# Designing a minibinder for a phage gp6-like head-tail connector protein

The target is a phage gp6-like head-tail connector protein from Parvularculaceae.

Target sequence: MSLELIIPPAEEPVSLDEAKAHLRVTHGEEDGLIAVYLMAARRAIETRAGLAVLAQTWRLALDRPPGAPFALPRGPVSAVAAVEIAMRDGSASPVSPDLYDVETGLGARLAPRGPWPHTDRLIGGVRIEFAAGWPDADAVPEEIKHAIRLLAAHFYEHREAVATERVAALPQAVEALVAPYRGARL

Starting binder: RKNIEKLFEEFLEKVKKLFKKYEEENPEIKELYKEIVEAIKEAKEKKDLEKFVKKLQKIFEKYKKILEGEKYFFSQLSVAFEDFLLKALEELLR

Co-folded model of the target and the binder:
């Protein structure tokens, strides 16, 4: 089982202006760097919480056709865009939507409805492309946006390289804001 | 700092792999590749992540038309860059 981001979100859930206001930065000289910190903070939170915060496309690869319902690894899922059977010769063919059911949302699952076409691959024989993420920044839960702001500020305040003592974990406040979303997926 | 150098090496290898798939289809991508590789090598030696980020952002702006025309390729390159940056920031804060 492997997971690959195919289409990243078109924007960040926390805008550059919002981040600069939070940081009390009034000049534009660090705009590019702060934008990177926002992206990194969003990505870190998505990984820790099993989320896709704004609309983005993922590909899940399974070795074989599933025999039972299984959880999609990122949420909230809005749609399964495609399911394909991959063959050793590099070809792929679609699995009809009639052959599976999808439960969308944060706890999204995909369930096979009958036997799927066979693959001659031992590994990565099934590809599932799915869309996940809230539709826009206003729809994102405020606690997630606040976690992003806090973590981006953390990166900004510690942006210089230091060879000595380092903080290895997310700030405790960030962990508290995202913890309910990890539990919802377990 | 040795972990940061390894992250730059891993990013360079990912970039080489991505461009190998697309180099023959668009000659201007070859020039983009050279600028990115040179930026990575310079940043690895100087160990200046902030300057590297600014340089890459300027390169992406310079080649904006090509990147907008190659959406899947640009998405893959963007993901590779984001993965590198996240790991590099985590290492600096360890």
């Amino acid at each position: 089982m492997s997971l690959e981001l195919i289409i990243p979100p078109a924007e960040e859930p926390v805008s550059l202006d919002e981040a600069k206001a939070h940081l009390r930065v009034t000049h534009g000289e660090e705009d590019g760097l702060i934008a990177v910190y926002l992206m990194a903070a969003r990505r870190a939170i998505e990984t820790r919480a099993g989320l896709a915060v704004l609309a983005q496309t993922w590909r899940l690869a399974l070795d074989r056709p599933p025999g039972a319902p299984f959880a999609l690894p990122r949420g909230p899922v809005s749609a399964v865009a495609a399911v394909e059977i991959a063959m050793r010769d590099g070809s792929a063919s679609p699995v009809s939507p009639d052959l599976y059911d999808v439960e969308t949302g944060l706890g999204a699952r995909l369930a096979p409805r009958g036997p799927w076409p066979h693959t001659d691959r031992l590994i990565g024989g099934v590809r599932i492309e799915f869309a996940a993420g809230w539709p826009d920044a206003d729809a994102v839960p405020e606690e997630i946006k606040h976690a992003i702001r806090l973590l981006a500020a953390h990166f900004y305040e510690h942006r210089e390289a230091v060879a000595t003592e380092r903080v290895a974990a997310l700030p405790q406040a960030v962990e508290a804001l995202v913890a309910p979303y990890r539990g919802a997926r377990l | 700092r040795k972990n940061i150098e390894k992250l730059f090496e891993e990013f360079l290898e990912k970039v080489k792999k991505l461009f190998k798939k697309y180099e023959e289809e668009n000659p201007e991508i070859k020039e983009l590749y050279k600028e990115i590789v040179e930026a990575i090598k310079e940043a690895k030696e100087k160990k200046d992540l902030e300057k590297f980020v600014k340089k890459l952002q300027k390169i992406f702006e310079k080649y904006k038309k090509i990147l907008e025309g190659e959406k899947y390729f640009f998405s893959q390159l963007s993901v590779a860059f984001e993965d590198f940056l996240l790991k590099a920031l985590e290492e600096l804060l360890r």

Every structure and binding effect here is a computed prediction, presumably a reasonable guess, and none has been measured.

## 1. L89Y

Q: L89, in the binder's fourth helix, rests against target Y37. What happens with a tyrosine in its place?

A: The mutant is a poorer predicted binder and cannot be placed reliably on the target. The larger, more polar ring probably fits badly where leucine sits.

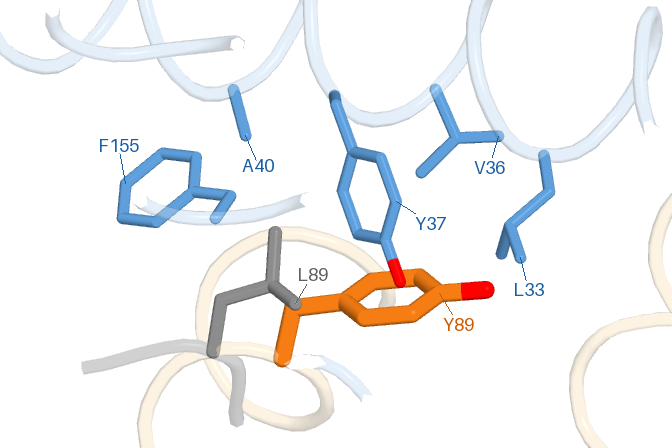
L89Y near target L33, V36 and Y37, with the old side chain gray, the new one orange and target residues blue. Only one of the repeated predictions is pictured each time, with dashes for its possible hydrogen bonds; the text counts only contacts that most of the models share.

## 2. K54A+D83E

Q: In helix 3, binder K54 grazes target E29, while D83 in helix 4 forms a salt bridge with target R43. How does swapping both fare?

A: Predicted binding is reduced, and the binding position becomes uncertain. Glutamate keeps the charge but may reach too far, though the loss of lysine could also be responsible.

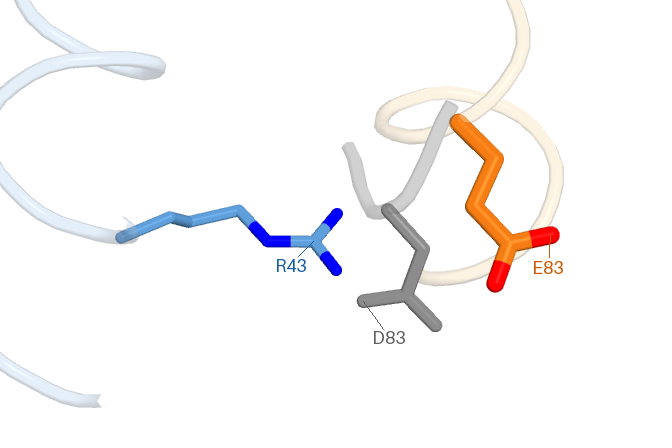
D83E beside target R43.

## 3. D83S+L89Y

Q: What if binder D83, the partner of target R43, becomes serine while L89, against target Y37, becomes tyrosine?

A: This mutant ranks worse, with no dependable placement. Serine cannot form a salt bridge, but L89Y is unfavorable alone, so the cost of D83S is unknown.

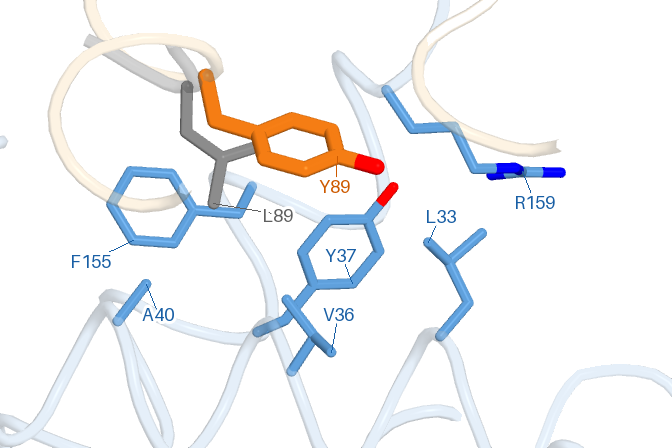
L89Y among target L33, V36, Y37 and A40.

## 4. R1Q

Q: The binder's first residue, R1, brushes target V162 and A163. Does glutamine make a difference?

A: Predicted affinity is essentially unchanged. Q1 makes no lasting contact, suggesting that this terminus contributes little.

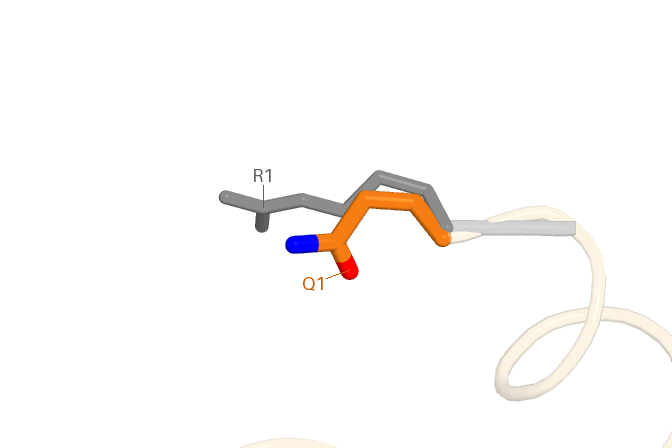
R1Q, with no target residue close enough to draw.

## 5. L92V

Q: Binder L92, late in helix 4, only skims target A161. What does the smaller valine do?

A: The mutant ranks about level with the parent sequence. V92 has no consistent target contact, while binder K54 gains a hydrogen bond to the backbone of target E29. Position 92 seems peripheral.

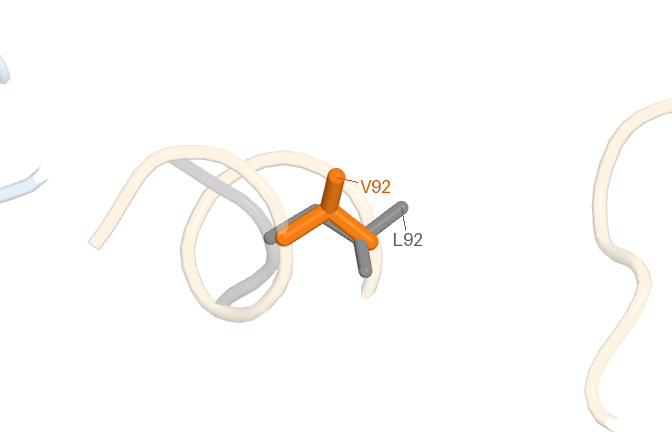
L92V, with no target residue near enough to show.

## 6. E82D

Q: Binder E82, in helix 4, lies against target M39 and forms salt bridges with target R42 and R43. How does a shorter acid compare?

A: It is expected to make a weaker binder, and no reliable complex emerges. Charge alone seems insufficient: glutamate's extra carbon probably helps it cover the methionine and reach both arginines.

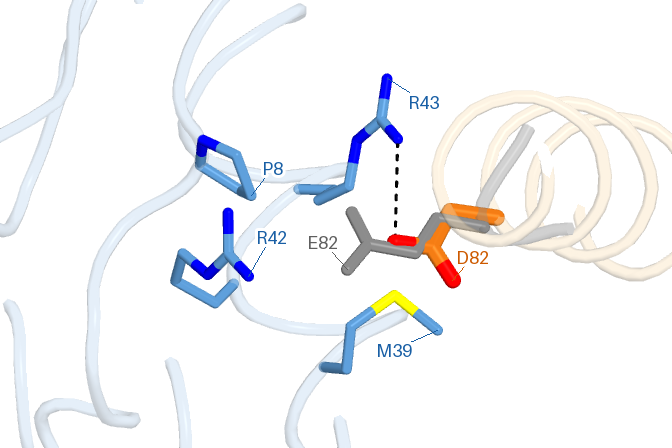
E82D with target P8, M39, R42 and R43.

## 7. A43G+L93M

Q: Binder A43, in helix 2, makes no regular target contact, and L93, ending helix 4, touches target F155 and H158. What follows from glycine and methionine?

A: Predicted binding stays about the same. G43 remains off the interface, and M93 keeps only the contact with target F155. Position 93 apparently tolerates some variation.

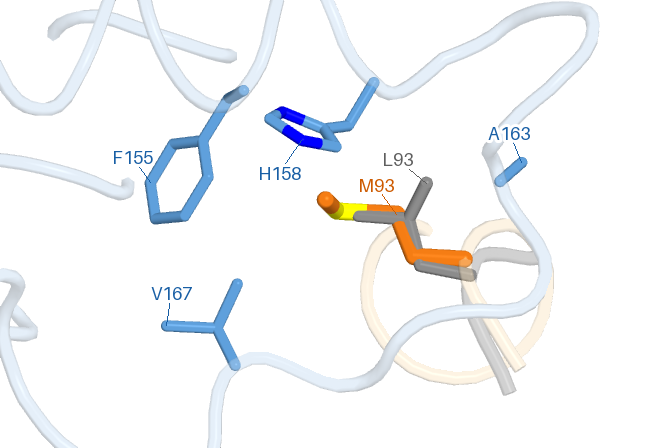
L93M near target F155 and H158.

## 8. S78Q+L93Q

Q: Binder S78, in helix 4, has no stable partner on the target, while L93 meets target F155 and H158. What do two glutamines bring?

A: The mutant is a better predicted binder and becomes the parent sequence. Q78 reaches target P8, and Q93 still touches target F155. The added reach at 78 may help, or a polar group may suit the edge of the interface at 93, but the effects cannot be separated.

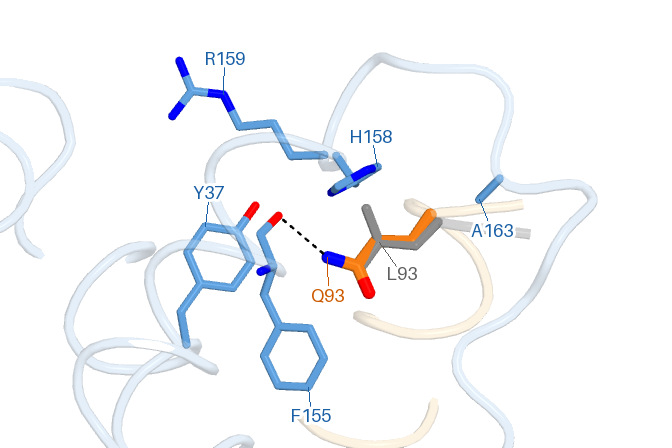
L93Q with target Y37, F155, H158 and R159.

## 9. Q57F+R94K

Q: Binder Q57, in helix 3, now lightly touches target G32 and A35, and the terminal R94 grazes target A163. How do phenylalanine and lysine fare?

A: Predicted affinity is lower, so both swaps are dropped. F57 lies against target G32 and V36, and K94 brushes target R166. The binder shifts, bringing its V53 and K54 onto target L33 and its L86 onto target A44. These added contacts do not explain the decline.

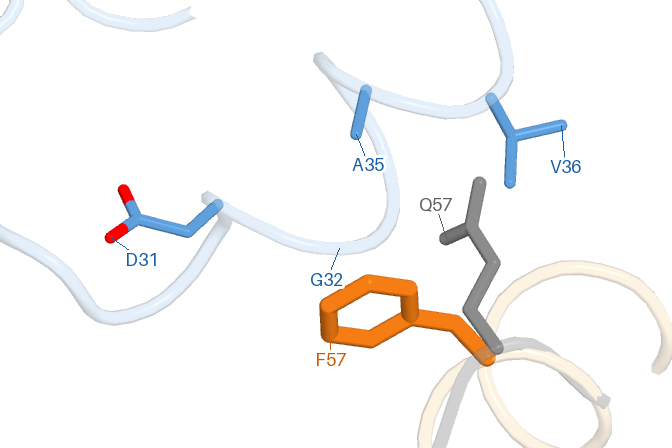
Q57F near target G32, A35 and V36.

## 10. E50N+Q78S

Q: Binder E50, in helix 3, touches target E30, G32 and L33, hydrogen bonding to the backbone of the last two. Binder Q78 rests on target P8. What happens with asparagine at 50 and serine back at 78?

A: This mutant ranks far better and is the new parent sequence. N50 keeps both backbone hydrogen bonds and adds another to target E29, while S78 now touches target P8 itself. The binder repositions: its L89 meets target V162, its E90 pairs with target R166, and its Q93 hydrogen bonds to target Y37. Binder Q76 loses a bond to the backbone of target I6.

A neutral amide plausibly suits the acidic stretch of target E29, E30 and D31 better than another negative charge, although E50N is not tested alone.

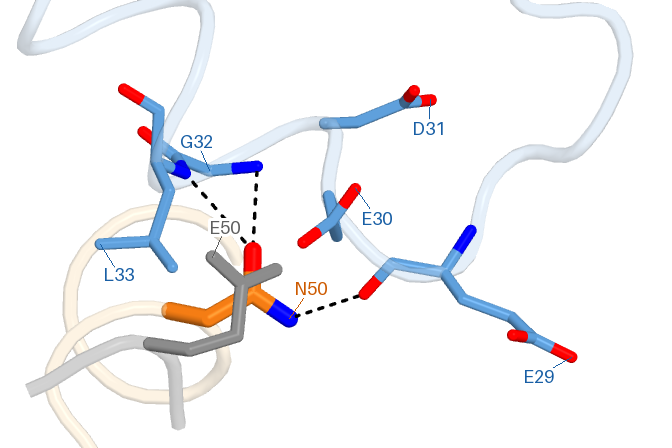
E50N beside target E29, E30, D31, G32 and L33.

## 11. N50H+L86F

Q: Binder N50 hydrogen bonds to the backbone of target E29, G32 and L33, and L86, in helix 4, nestles against target M39, A40 and R43. What do rings at both sites do?

A: Predicted binding is sharply reduced, and the complex has no trustworthy arrangement. Histidine may miss asparagine's hydrogen bonds, phenylalanine may crowd the target helix, or both.

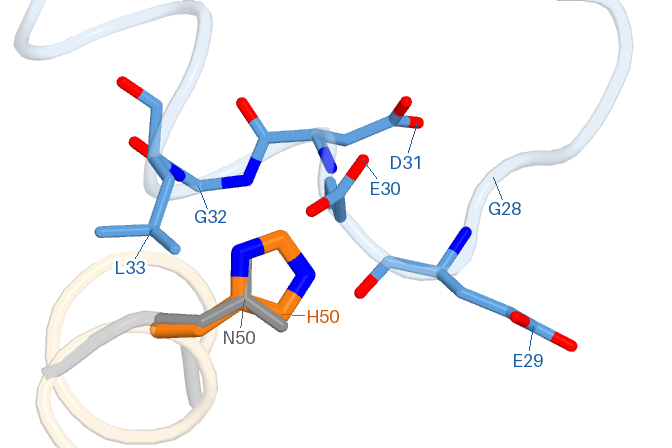
N50H near target E29, E30, G32 and L33.

## 12. S75G

Q: Binder S75, in helix 4, sits against target I7. What does removing its side chain do?

A: The mutant is expected to be a much stronger binder and takes over as the parent sequence. G75 only brushes target I6, I7 and P8, but binder Y72 now leans on target E129 and hydrogen bonds to it. The contacts of binder L89 with target V162 and binder E90 with target R166 disappear.

Glycine usually destabilizes helices, but here it probably makes room for this part of the helix to settle against the target's strands.

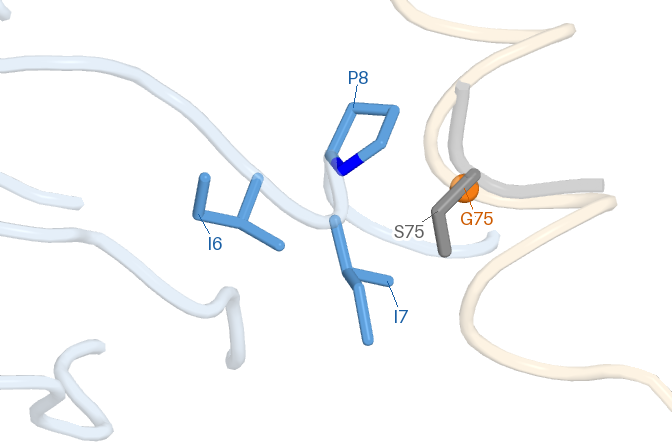
S75G beside target I6, I7 and P8.

## 13. Y72E+E82L

Q: Binder Y72, in helix 4, contacts target I6 and hydrogen bonds to target E129. Binder E82 touches target P8 and M39 and pairs with R42 and R43, though near the like charge of target E12. How does this pair of swaps compare?

A: It ranks far worse. E72 has no lasting contact, and L82 touches target M39 and R43 without salt bridges. Binder L85 and L86 both lose target M39. An acid at 72 may be repelled by target E129, and leucine cannot complement the arginines, so either swap could be costly.

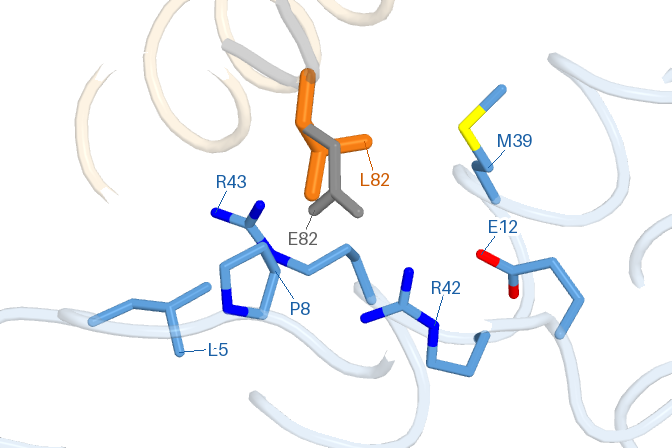
E82L with target M39, R42 and R43.

## 14. Q57L+L89V

Q: Binder Q57 just reaches target A35, and L89 lies against target V36 and Y37. What comes of leucine and valine here?

A: The result is a poorer predicted binder. L57 still only grazes target A35, while V89 keeps both partners and adds target L33. Binder K54, F74 and E90 gain contacts with target D31, P8 and R166, respectively, but binder Y72 no longer rests on target E129. That loss may matter, as may valine's weaker preference for helices, but the cause is unclear.

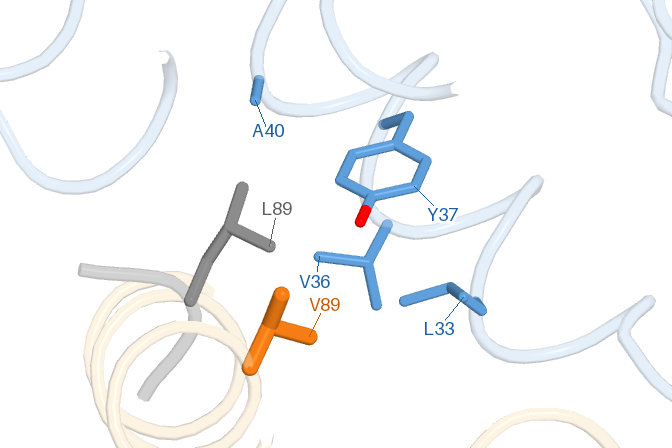
L89V among target L33, V36, Y37 and A40.

## 15. V53W+L89P

Q: Binder V53, in helix 3, fits against target G32 and V36, and L89 against target V36 and Y37. What do tryptophan and proline do?

A: Predicted affinity is far lower. W53 spreads across target L16, D31, G32 and A35, while P89 touches only target L33. Binder N50 trades its contact with target E30 and its bond to L33 for backbone bonds to target G28 and D31. Binder K54 also bonds to target G28, and binder L85 loses target M39. Proline probably distorts helix 4, and tryptophan may displace helix 3.

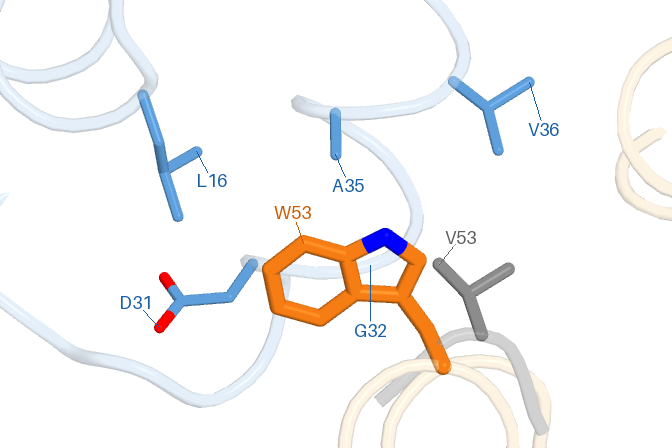
V53W near target L16, D31, G32 and A35.

## What the target wants

The best design is mutant 12, which carries E50N+S75G+L93Q and ranks far better than the starting binder, with a confidently predicted interface.

Final binder: RKNIEKLFEEFLEKVKKLFKKYEEENPEIKELYKEIVEAIKEAKEKKDLNKFVKKLQKIFEKYKKILEGEKYFFGQLSVAFEDFLLKALEELQR

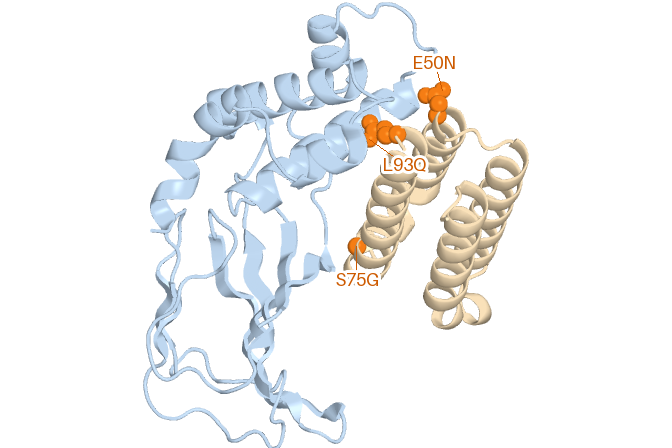
The final complex, with the target pale blue, the binder pale orange and side chains that differ from the start as orange spheres.

The predictions favor medium-sized aliphatic side chains at binder L49, V53, L85, L86 and L89, covering target L33, V36, Y37, M39 and A40. Beside this patch, binder E82 and D83 complement target R42 and R43, with glutamate's length preferred at 82.

On one flank, they favor a small neutral amide at binder 50, bonding to the backbone around the target's acidic loop. On the other, they favor glycine at 75, with binder Y72 meeting target E129 and binder Q76, S78 and V79 along target L5 to P8. Binder positions 1, 92 and 93 appear more forgiving.

The predictions argue against tyrosine at 89 and aspartate at 82. Less certainly, because these swaps come in pairs, they disfavor rings at 50, 53, 57 and 86, valine or proline at 89, an acid at 72 and leucine at 82.